# A nanobody against a cyanobacterial PPM-type phosphatase domain-containing protein

The target is a PPM-type phosphatase domain-containing protein from an unclassified member of the Cyanobacteriota, and the sequence may cover just one domain.

Target sequence: MTLAFIYDLDGDRVRQTEASFAQSVDSAVILETINEMLNGNLTEGIEQALTKIQQRDADRYSFALGDLEGVIERNESDRIYIGIWEEDLH

Starting nanobody, numbered sequentially along the chain: QVQLVESGGGLVQPGGSLRLSCAASGFTDSIISMGWYRQAPGKQRELVARFFTDGSARYADSVKGRFTISGDNAKNTVYLQMNSLKPEDTAVYYCNAKALSRINYGERDNYWGQGTQVTVSS

The two are predicted to dock like this:
């Protein structure tokens, strides 16, 4: 599991969080991490998306949630990547 | 190689409708979201609507209730249905795609179309 924080160069706050898991990691661990990255706002849609990605029924799921945007994706190294960041209007 | 191709712009009378389409091709990166921006002469480009693969959308307040964004994730295509058009909707409309960078994982790359003119005038 990898968790990283990215600061804005001008910033005093985290603008983006990331996590990466081996495909074999228990979904409960992954969901707990996603929930923390979403400040406790994990949704049923995101839970279902992770299930589909783990079952290889989907490769990617992106979403908007409040002021956050994010993606869950199985990458070319067969790892589960999660990125969550502040909404970007540009 | 990467292309965003807009279509559906034109001249329409106030109260009319137009449907814009944008198809993405040549992407090797994962497209996260697609959307529409517009720019009128002398004004800053502004977000109109953005579509995410979960089916969710964001809209500018000025178009809520009149415009609807939708997408076909399998075709990397997004559509903007514009109803009840007003003269102030006159602008060049640009398709945008945000993709997850293969090179700097965690970064997002922005891609832009060349734009399609929408003119709402008597």
């Amino acid at each position: 599991m990898t968790l990283a924080f990215i600061y804005d160069l001008d910033g005093d706050r985290v603008r983006q969080t990331e996590a990466s898991f081996a495909q074999s990691v228990d979904s409960a661990v992954i969901l707990e991490t996603i929930n923390e990255m979403l400040n406790g706002n994990l949704t049923e849609g995101i839970e279902q998306a992770l299930t589909k990605i783990q079952q290889r029924d989907a490769d990617r799921y992106s979403f908007a949630l409040g002021d956050l945007e994010g993606v869950i994706e199985r990458n070319e190294s067969d790892r589960i990547y999660i990125g969550i960041w502040e909404e970007d209007l540009h | 190689q990467v292309q965003l191709v807009e279509s559906g712009g034109g001249l329409v009378q106030p109260g009319g409708s137009l449907r814009l389409s944008c198809a993405a091709s040549g992407f090797t990166d994962s497209i996260i979201s697609m959307g529409w921006y517009r720019q009128a002469p002398g004004k800053q480009r502004e977000l109109v609507a953005r579509f995410f693969t979960d089916g969710s959308a964001r809209y500018a307040d000025s178009v809520k209730g009149r415009f609807t964004i939708s997408g076909d994730n399998a075709k990397n295509t997004v559509y903007l249905q514009m109803n009840s058009l007003k003269p102030e909707d006159t602008a060049v409309y640009y398709c945008n795609a945000k993709a997850l960078s293969r090179i700097n994982y965690g970064e997002r790359d922005n891609y832009w179309g060349q734009g399609t003119q929408v003119t709402v005038s008597s």

Nothing here has been measured: the structures are computed, and every statement about binding is inferred from them.

## The CDR loops against the target's strands

The first candidate combines I31W, I32E, S56M and R108Y, and it is a much poorer predicted binder than the starting design. It cannot be placed reliably on the target. In the starting nanobody's CDR1, Ile31 and Ile32 make backbone hydrogen bonds to the target's Arg60 and Ser62. Ile32 and CDR3's Arg108 both rest against the target's Trp85, while Ser56 in CDR2 only grazes the surface. A charged glutamate may suit that aromatic neighbour badly, but no mutation is tested alone. The starting design remains the incumbent, the best so far.

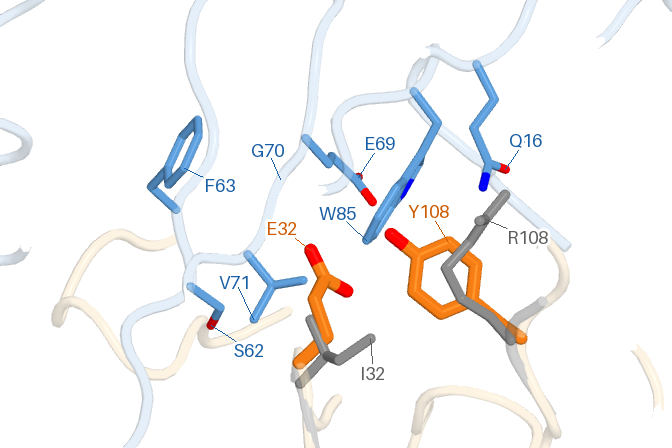
I32E and R108Y overlaid on the starting pose near the target's Gln16, Ser62 and Trp85, with old side chains gray, new ones orange and target residues blue. Here and below, any dashes link polar atoms that lie close in one sampled model; some don't hold up in repeat predictions, and the text doesn't count them.

S30A, R58K, G106A and R108Y together give a poorer predicted binder. In the nanobody, Ala30 lacks the hydroxyl that bonded to the target's Glu73, and Tyr108 gives up a hydrogen bond to the target's Gln16 for one to Asp88. Lys58 in CDR2 forms salt bridges with the target's Glu69 and Glu87 but drops arginine's bond to the Leu68 backbone. Ala106 adds contact with the target's Ile6. The lost polar bonds may outweigh these gains.

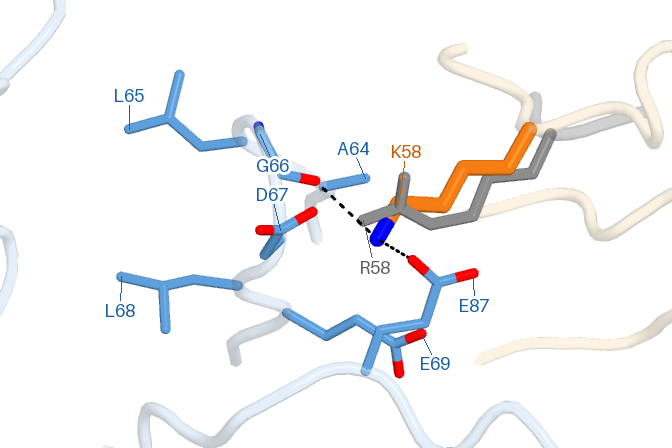
R58K beside the target's Gly66, Leu68, Glu69 and Glu87.

With D54S, R58K, K98I and Y105P, the candidate is about as good a predicted binder as the incumbent, which stays. The nanobody's Ser54 keeps the backbone pairing with the target's Ser62 and adds a hydrogen bond to that backbone. Lys58 again bridges to the target's Glu69 and Glu87. In CDR3, however, Ile98 loses the salt bridge to the target's Asp88, and Pro105 gives up tyrosine's contacts with Glu73 and Tyr81. Gains and losses may be cancelling.

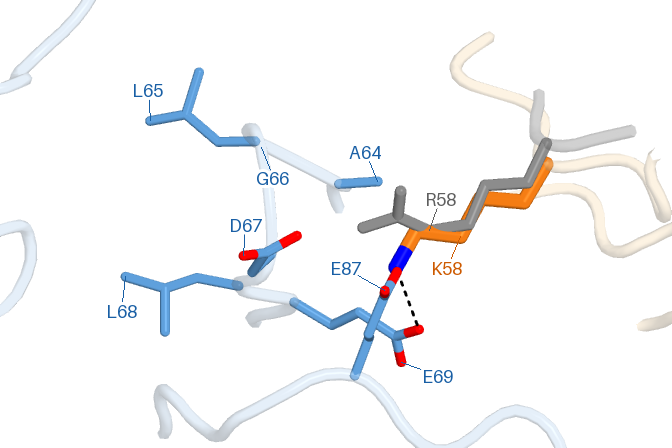
R58K with the target's Ala64, Glu69 and Glu87.

Pairing I32S with Y105F also yields a comparable predicted binder, and neither mutation is kept. The nanobody's Ser32 retains the backbone bond to the target's Ser62 but no longer reaches Trp85, which the nanobody's Leu100 now touches. Phe105 lies against the target's Glu18 and Tyr81, with no hydroxyl to offer Glu73. Neither original side chain seems essential here.

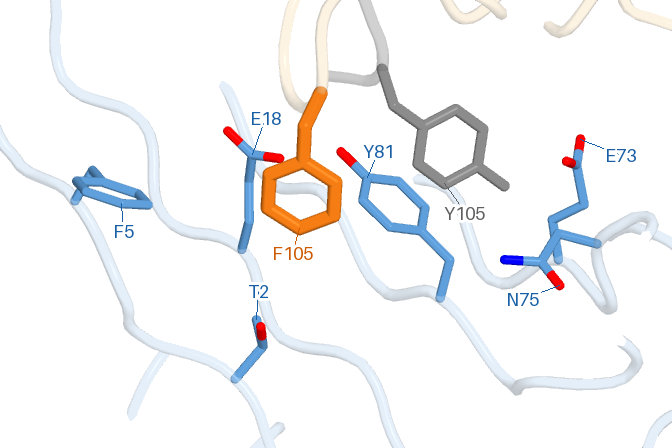
Y105F among the target's Glu18, Glu73 and Tyr81.

A poorer predicted binder results from R58K, R102S, D109Y and N110H. The three CDR3 positions had no lasting hold on the target, and His110 actually gains a hydrogen bond to the target's Asp88. The nanobody's Lys58 keeps the bridge to the target's Glu87 but misses the Leu68 backbone. Lysine's single amino group spans fewer partners than arginine's broad guanidinium, which may contribute, though the CDR3 mutations could also alter the loop's shape.

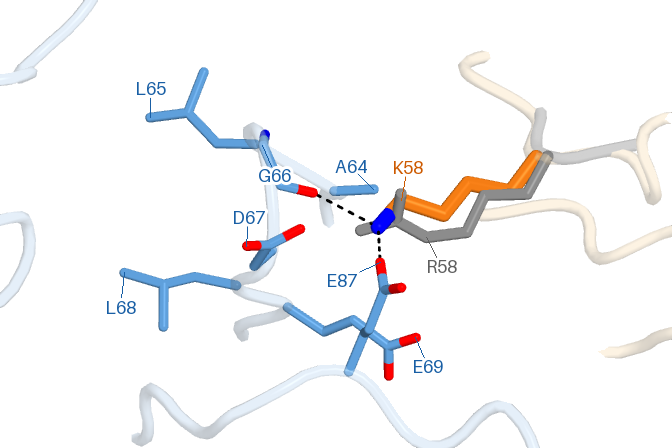
R58K facing the target's Gly66, Leu68 and Glu87.

## Around the target's Ser62

The candidate carrying I32Y and D54S is a better predicted binder and becomes the incumbent. The nanobody's Tyr32 keeps the backbone bond to the target's Ser62 and lies across Val71 as well as Trp85, a greasy patch suited to an aromatic ring. Ser54 stays against the target's Tyr61 and Phe63 and adds its bond to the Ser62 backbone. Removing a negative charge may also help against this acidic target. Nearby, the nanobody's Arg50 gains a salt bridge to the target's Glu69, and Ser56 bonds to the Ala64 backbone. The credit belongs to the pair, since neither mutation is isolated.

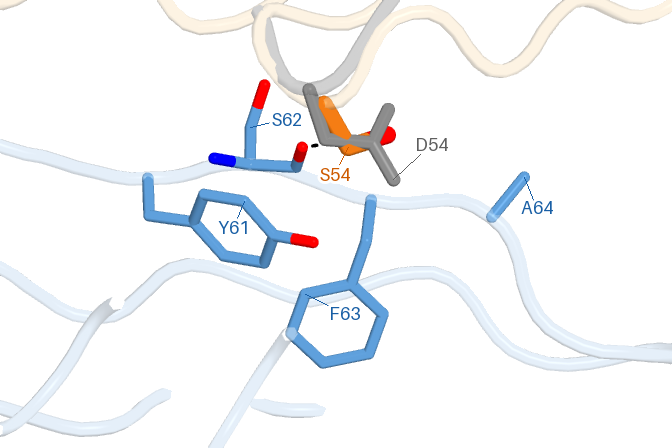
D54S next to the target's Tyr61, Ser62 and Phe63.

S30R, S54R, G106A and R108K produce a far poorer predicted binder, with no dependable docking. The incumbent's Ser30 hydrogen-bonds to the target's Arg60 and Glu73, and its Ser54 sits close against the Ser62 strand. Long arginines could crowd both sites. Lys108 may also fail to reproduce arginine's reach across the target's Gln16, Trp85 and Asp88.

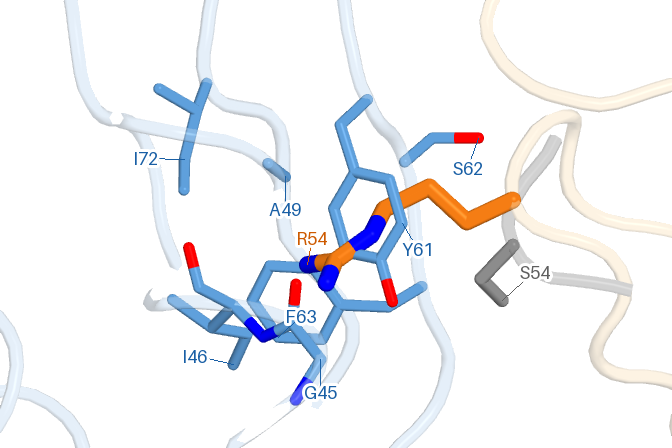
S54R overlaid on the incumbent's pose, near the target's Tyr61, Ser62 and Phe63.

## CDR2 and the target's 62–69 stretch

R58K with G106S makes a much poorer predicted binder. The nanobody settles in a different position. Its Lys58 pairs with the target's Asp67 instead of Glu69 and Glu87, and Ser106 leaves the target's Gln16 to brush Arg60 and Ser62. The nanobody's Arg50 and Ser56 lose their bonds to the target's Glu69 and Ala64 too. Lysine has not displaced the nanobody like this before, so the combination may be responsible.

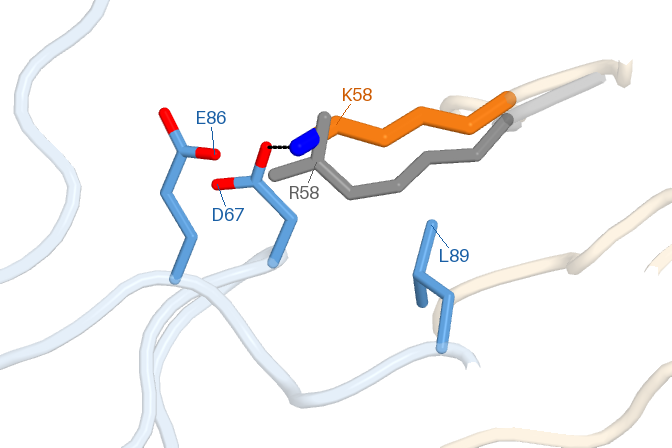
R58K, with the incumbent overlaid on the new pose, near the target's Asp67, Glu86 and Leu89.

Next come R50G, T53N, R58H and R102G, and the result is a far poorer predicted binder that finds no convincing position. The incumbent's Arg50 and Arg58 both pair with the target's Glu69, and Arg58 also reaches Glu87. Glycine has no side chain, and histidine is shorter and mostly neutral, so neither is likely to substitute. The candidate also replaces Thr53, which hydrogen-bonds to both the backbone and side chain of the target's Ser62.

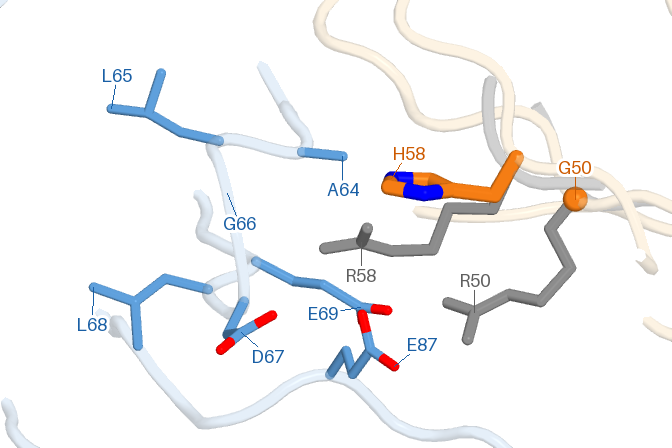
R58H and R50G overlaid on the incumbent's pose, by the target's Gly66, Glu69 and Glu87.

Combining Y32W, S54A, S56T and L100N gives a much poorer predicted binder, again without a trustworthy pose. The incumbent's Tyr32 and Leu100 share the target's Val71 and Trp85, and Leu100 also meets Tyr81. Tryptophan may be too bulky there and asparagine too polar. Ala54 removes a hydroxyl beside the target's Ser62, while Thr56 adds a branch beside Ala64. Any of these could contribute.

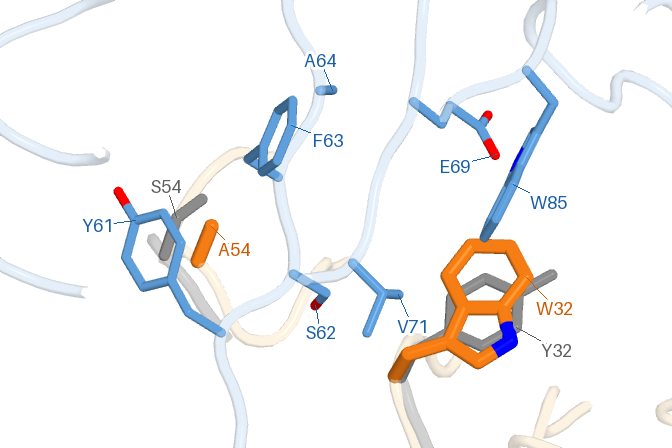
Y32W and S54A overlaid on the incumbent's pose, with the target's Ser62, Val71 and Trp85.

## CDR3, CDR1 and the surface around the target's Trp85

The Y105Q and R108I candidate is a far poorer predicted binder, and its placement is uncertain. The incumbent's Tyr105 leans on the target's Asn75. Its Arg108 hydrogen-bonds to the target's Gln16, lies against Trp85 and pairs with Asp88. Isoleucine could supply the greasy contact but neither polar one. Because position 105 has already tolerated other residues, losing the arginine is the likelier cause.

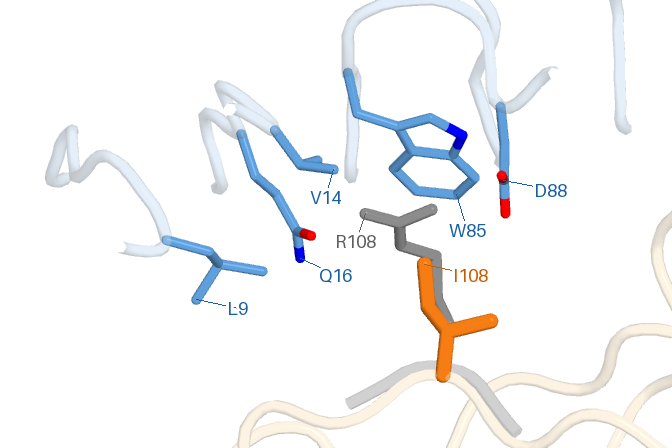
R108I overlaid on the incumbent's pose, among the target's Gln16, Trp85 and Asp88.

D29S, Y32I, S54N and R58K add up to a poorer predicted binder. The nanobody's position 29 stays clear of the target, Ile32 still reaches the target's Val71 and Trp85, and Asn54 gains a hydrogen bond to Tyr61. The clearest loss is at Lys58, which here bridges to neither of the target's Glu69 and Glu87. The nanobody's Arg108 picks up Glu69 but releases Gln16. This rearranged polar network may explain the decline.

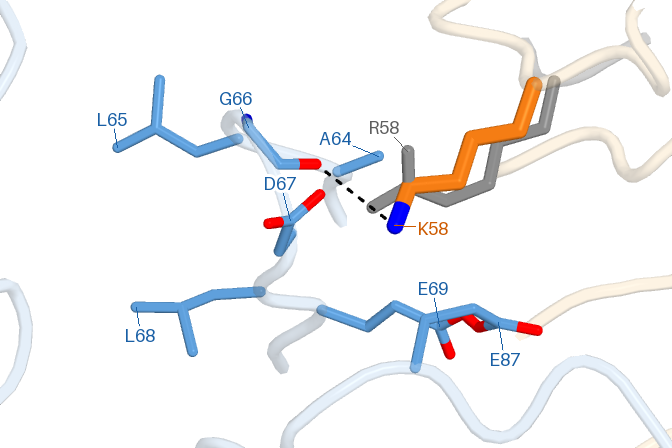
R58K alongside the target's Ala64, Gly66, Glu69 and Glu87.

A much poorer predicted binder comes from F52D, L100Y, R102G and G106S, with no well-defined complex to inspect. The incumbent's Phe52 covers the target's Ser62, Phe63, Ala64 and Glu69. Aspartate removes that ring and would bring a negative charge near Glu69. Tyr100 may also overfill the space that leucine occupies between the target's Val71, Tyr81 and Trp85.

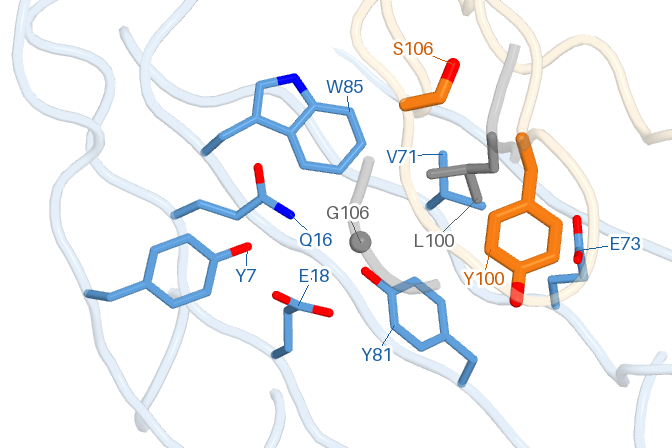
L100Y and G106S overlaid on the incumbent's pose, near the target's Gln16, Val71, Tyr81 and Trp85.

D29E, Y105P, G106S and E107Y together make a better predicted binder, and this candidate takes over as the incumbent. The nanobody's Pro105 rests against the target's Tyr81 and makes a backbone hydrogen bond to it, where tyrosine had touched Asn75. Ser106 keeps the backbone bond to the target's Gln16 and adds a hydrogen bond to Glu18. Glu29 and Tyr107 make no persistent contact. Proline may stiffen the loop in a shape that presents the serine well. Y105P and G106S have each appeared in candidates that brought no gain, so their value seems to depend on context.

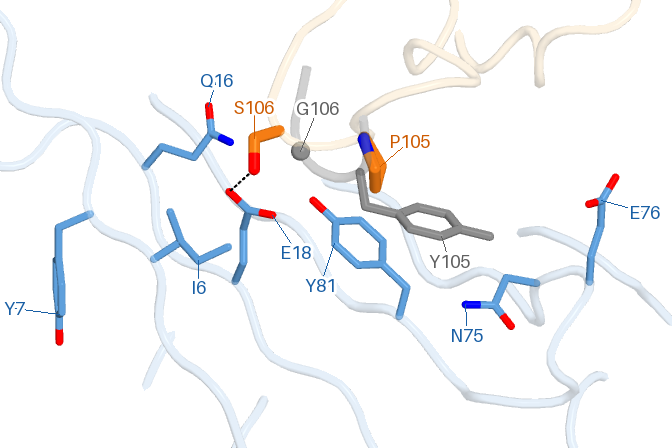
Y105P and G106S with the target's Gln16, Glu18 and Tyr81.

## CDR2 and its neighbours

With I31Q and F52T, the design is a far poorer predicted binder and has no reliable pose. The incumbent's Ile31 engages the target's Arg60 through its backbone, which glutamine could in principle also do. Threonine, though, is too small to replace Phe52 across the target's Ser62, Phe63, Ala64 and Glu69. Losing the ring is the more evident explanation, although Ile31 may help shape CDR1.

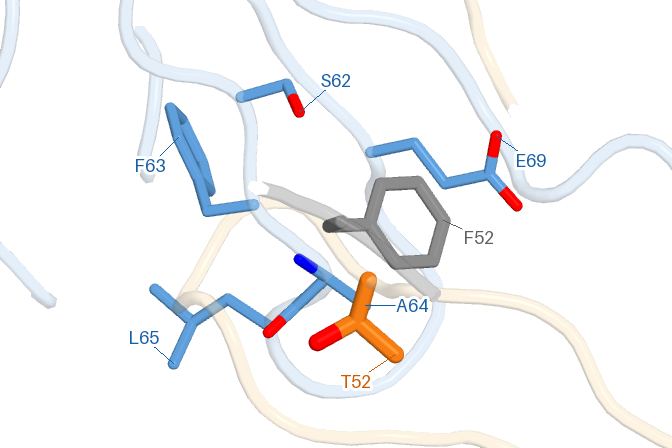
F52T overlaid on the incumbent's pose, over the target's Ser62, Phe63, Ala64 and Glu69.

R58K plus S101N is neither a better nor a poorer predicted binder, so the incumbent stands. The nanobody's position 101 stays off the target with either residue. Lys58 keeps the contact with the target's Ala64 and the bridge to Glu87, while losing Glu69 and the Gly66 and Leu68 backbone bonds. The contacts do not explain why this costs so little, but arginine is evidently not always required.

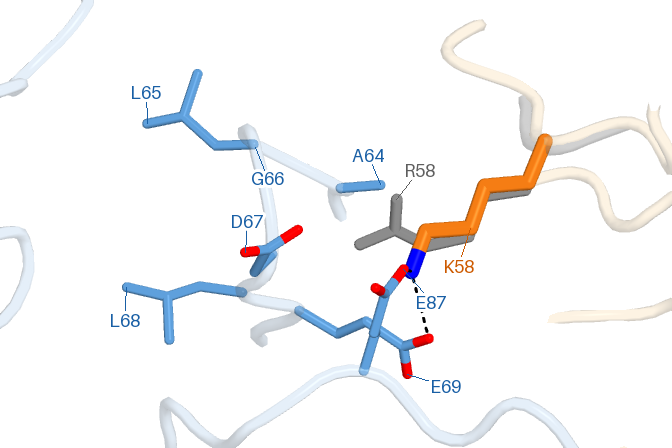
R58K near the target's Ala64, Glu69 and Glu87.

When R58K is paired with S56P instead, the candidate is a poorer predicted binder. The nanobody's Pro56 loses serine's hydrogen bond to the target's Ala64 backbone, and Lys58 retains only the bridge to Glu87. Ser54 also loses its added bond to the target's Ser62 backbone and its contact with Phe63. Since the previous candidate tolerates Lys58, proline probably does the harm by distorting CDR2.

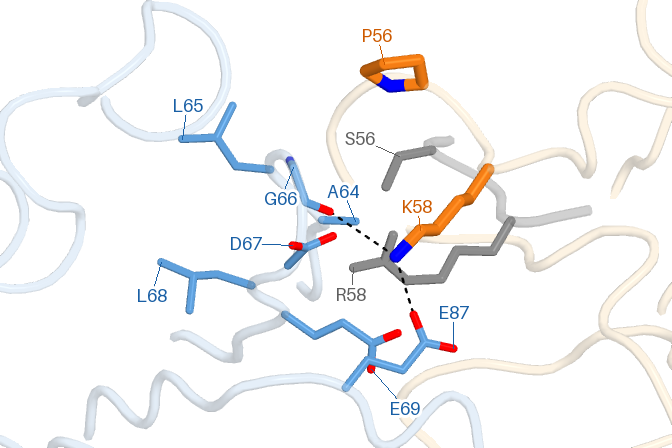
R58K and S56P beside the target's Ala64, Gly66 and Glu87.

T53R and L100N give a much poorer predicted binder that cannot be docked with confidence. The incumbent's compact Thr53 bonds closely with the target's Ser62, a fit that arginine is unlikely to copy. Asn100 replaces a hydrophobic side chain with a polar one against the target's Val71, Tyr81 and Trp85. Either could be enough to explain the drop.

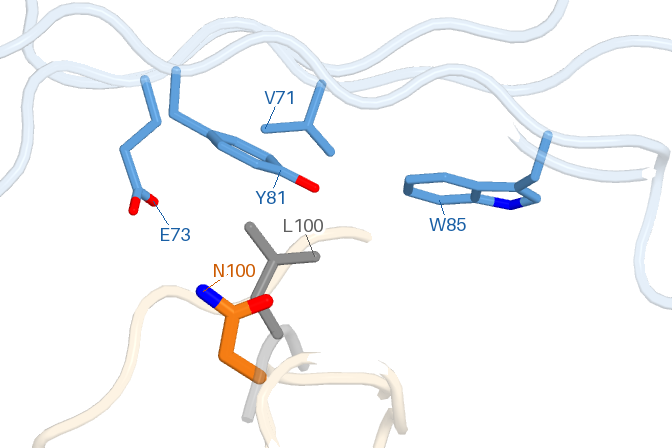
L100N overlaid on the incumbent's pose, among the target's Val71, Tyr81 and Trp85.

## The whole interface

The best design carries I32Y and D54S, followed by D29E, Y105P, G106S and E107Y. It is a better predicted binder than the start, and its modelled interface is moderately confident.

Final sequence: QVQLVESGGGLVQPGGSLRLSCAASGFTESIYSMGWYRQAPGKQRELVARFFTSGSARYADSVKGRFTISGDNAKNTVYLQMNSLKPEDTAVYYCNAKALSRINPSYRDNYWGQGTQVTVSS

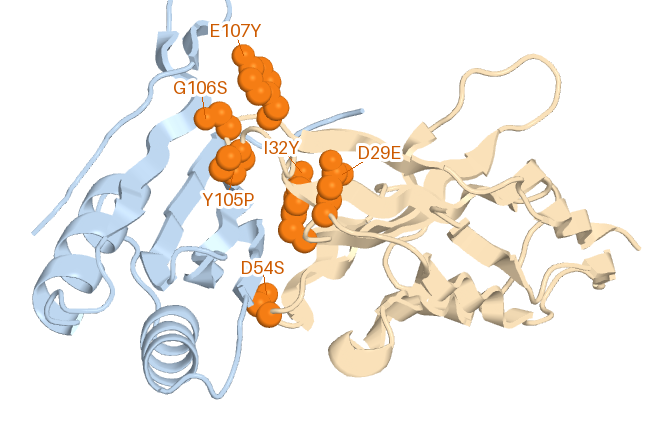
The whole final complex, with the target pale blue, the nanobody pale orange and side chains that differ from the start as orange spheres.

The predictions favor a nanobody that holds the target's Ser62 strand through hydrogen bonds from positions 32, 53 and 54. They favor threonine at 53, serine at 54 and 56, and a phenylalanine ring at 52. The target's Val71, Tyr81 and Trp85 appear to want hydrophobic cover of the right size, supplied by the nanobody's Tyr32 and Leu100.

Around this core, the models favor positive partners for the target's acids: Arg50 and Arg58 for Glu69 and Glu87, and Lys98 for Asp88. Lysine at 58 is sometimes tolerated but never appears in an improved candidate. In CDR3, they favor Arg108 against the target's Gln16 and Trp85, and Pro105 together with Ser106 against Tyr81, Gln16 and Glu18.

The predictions argue against losing the nanobody's ring at 52 or its arginine at 108, and against arginine at 53 or 54, proline at 56, and polar or bulkier residues at 100. Because the mutations always come in groups, these preferences are inferred from combinations and remain uncertain for any single position.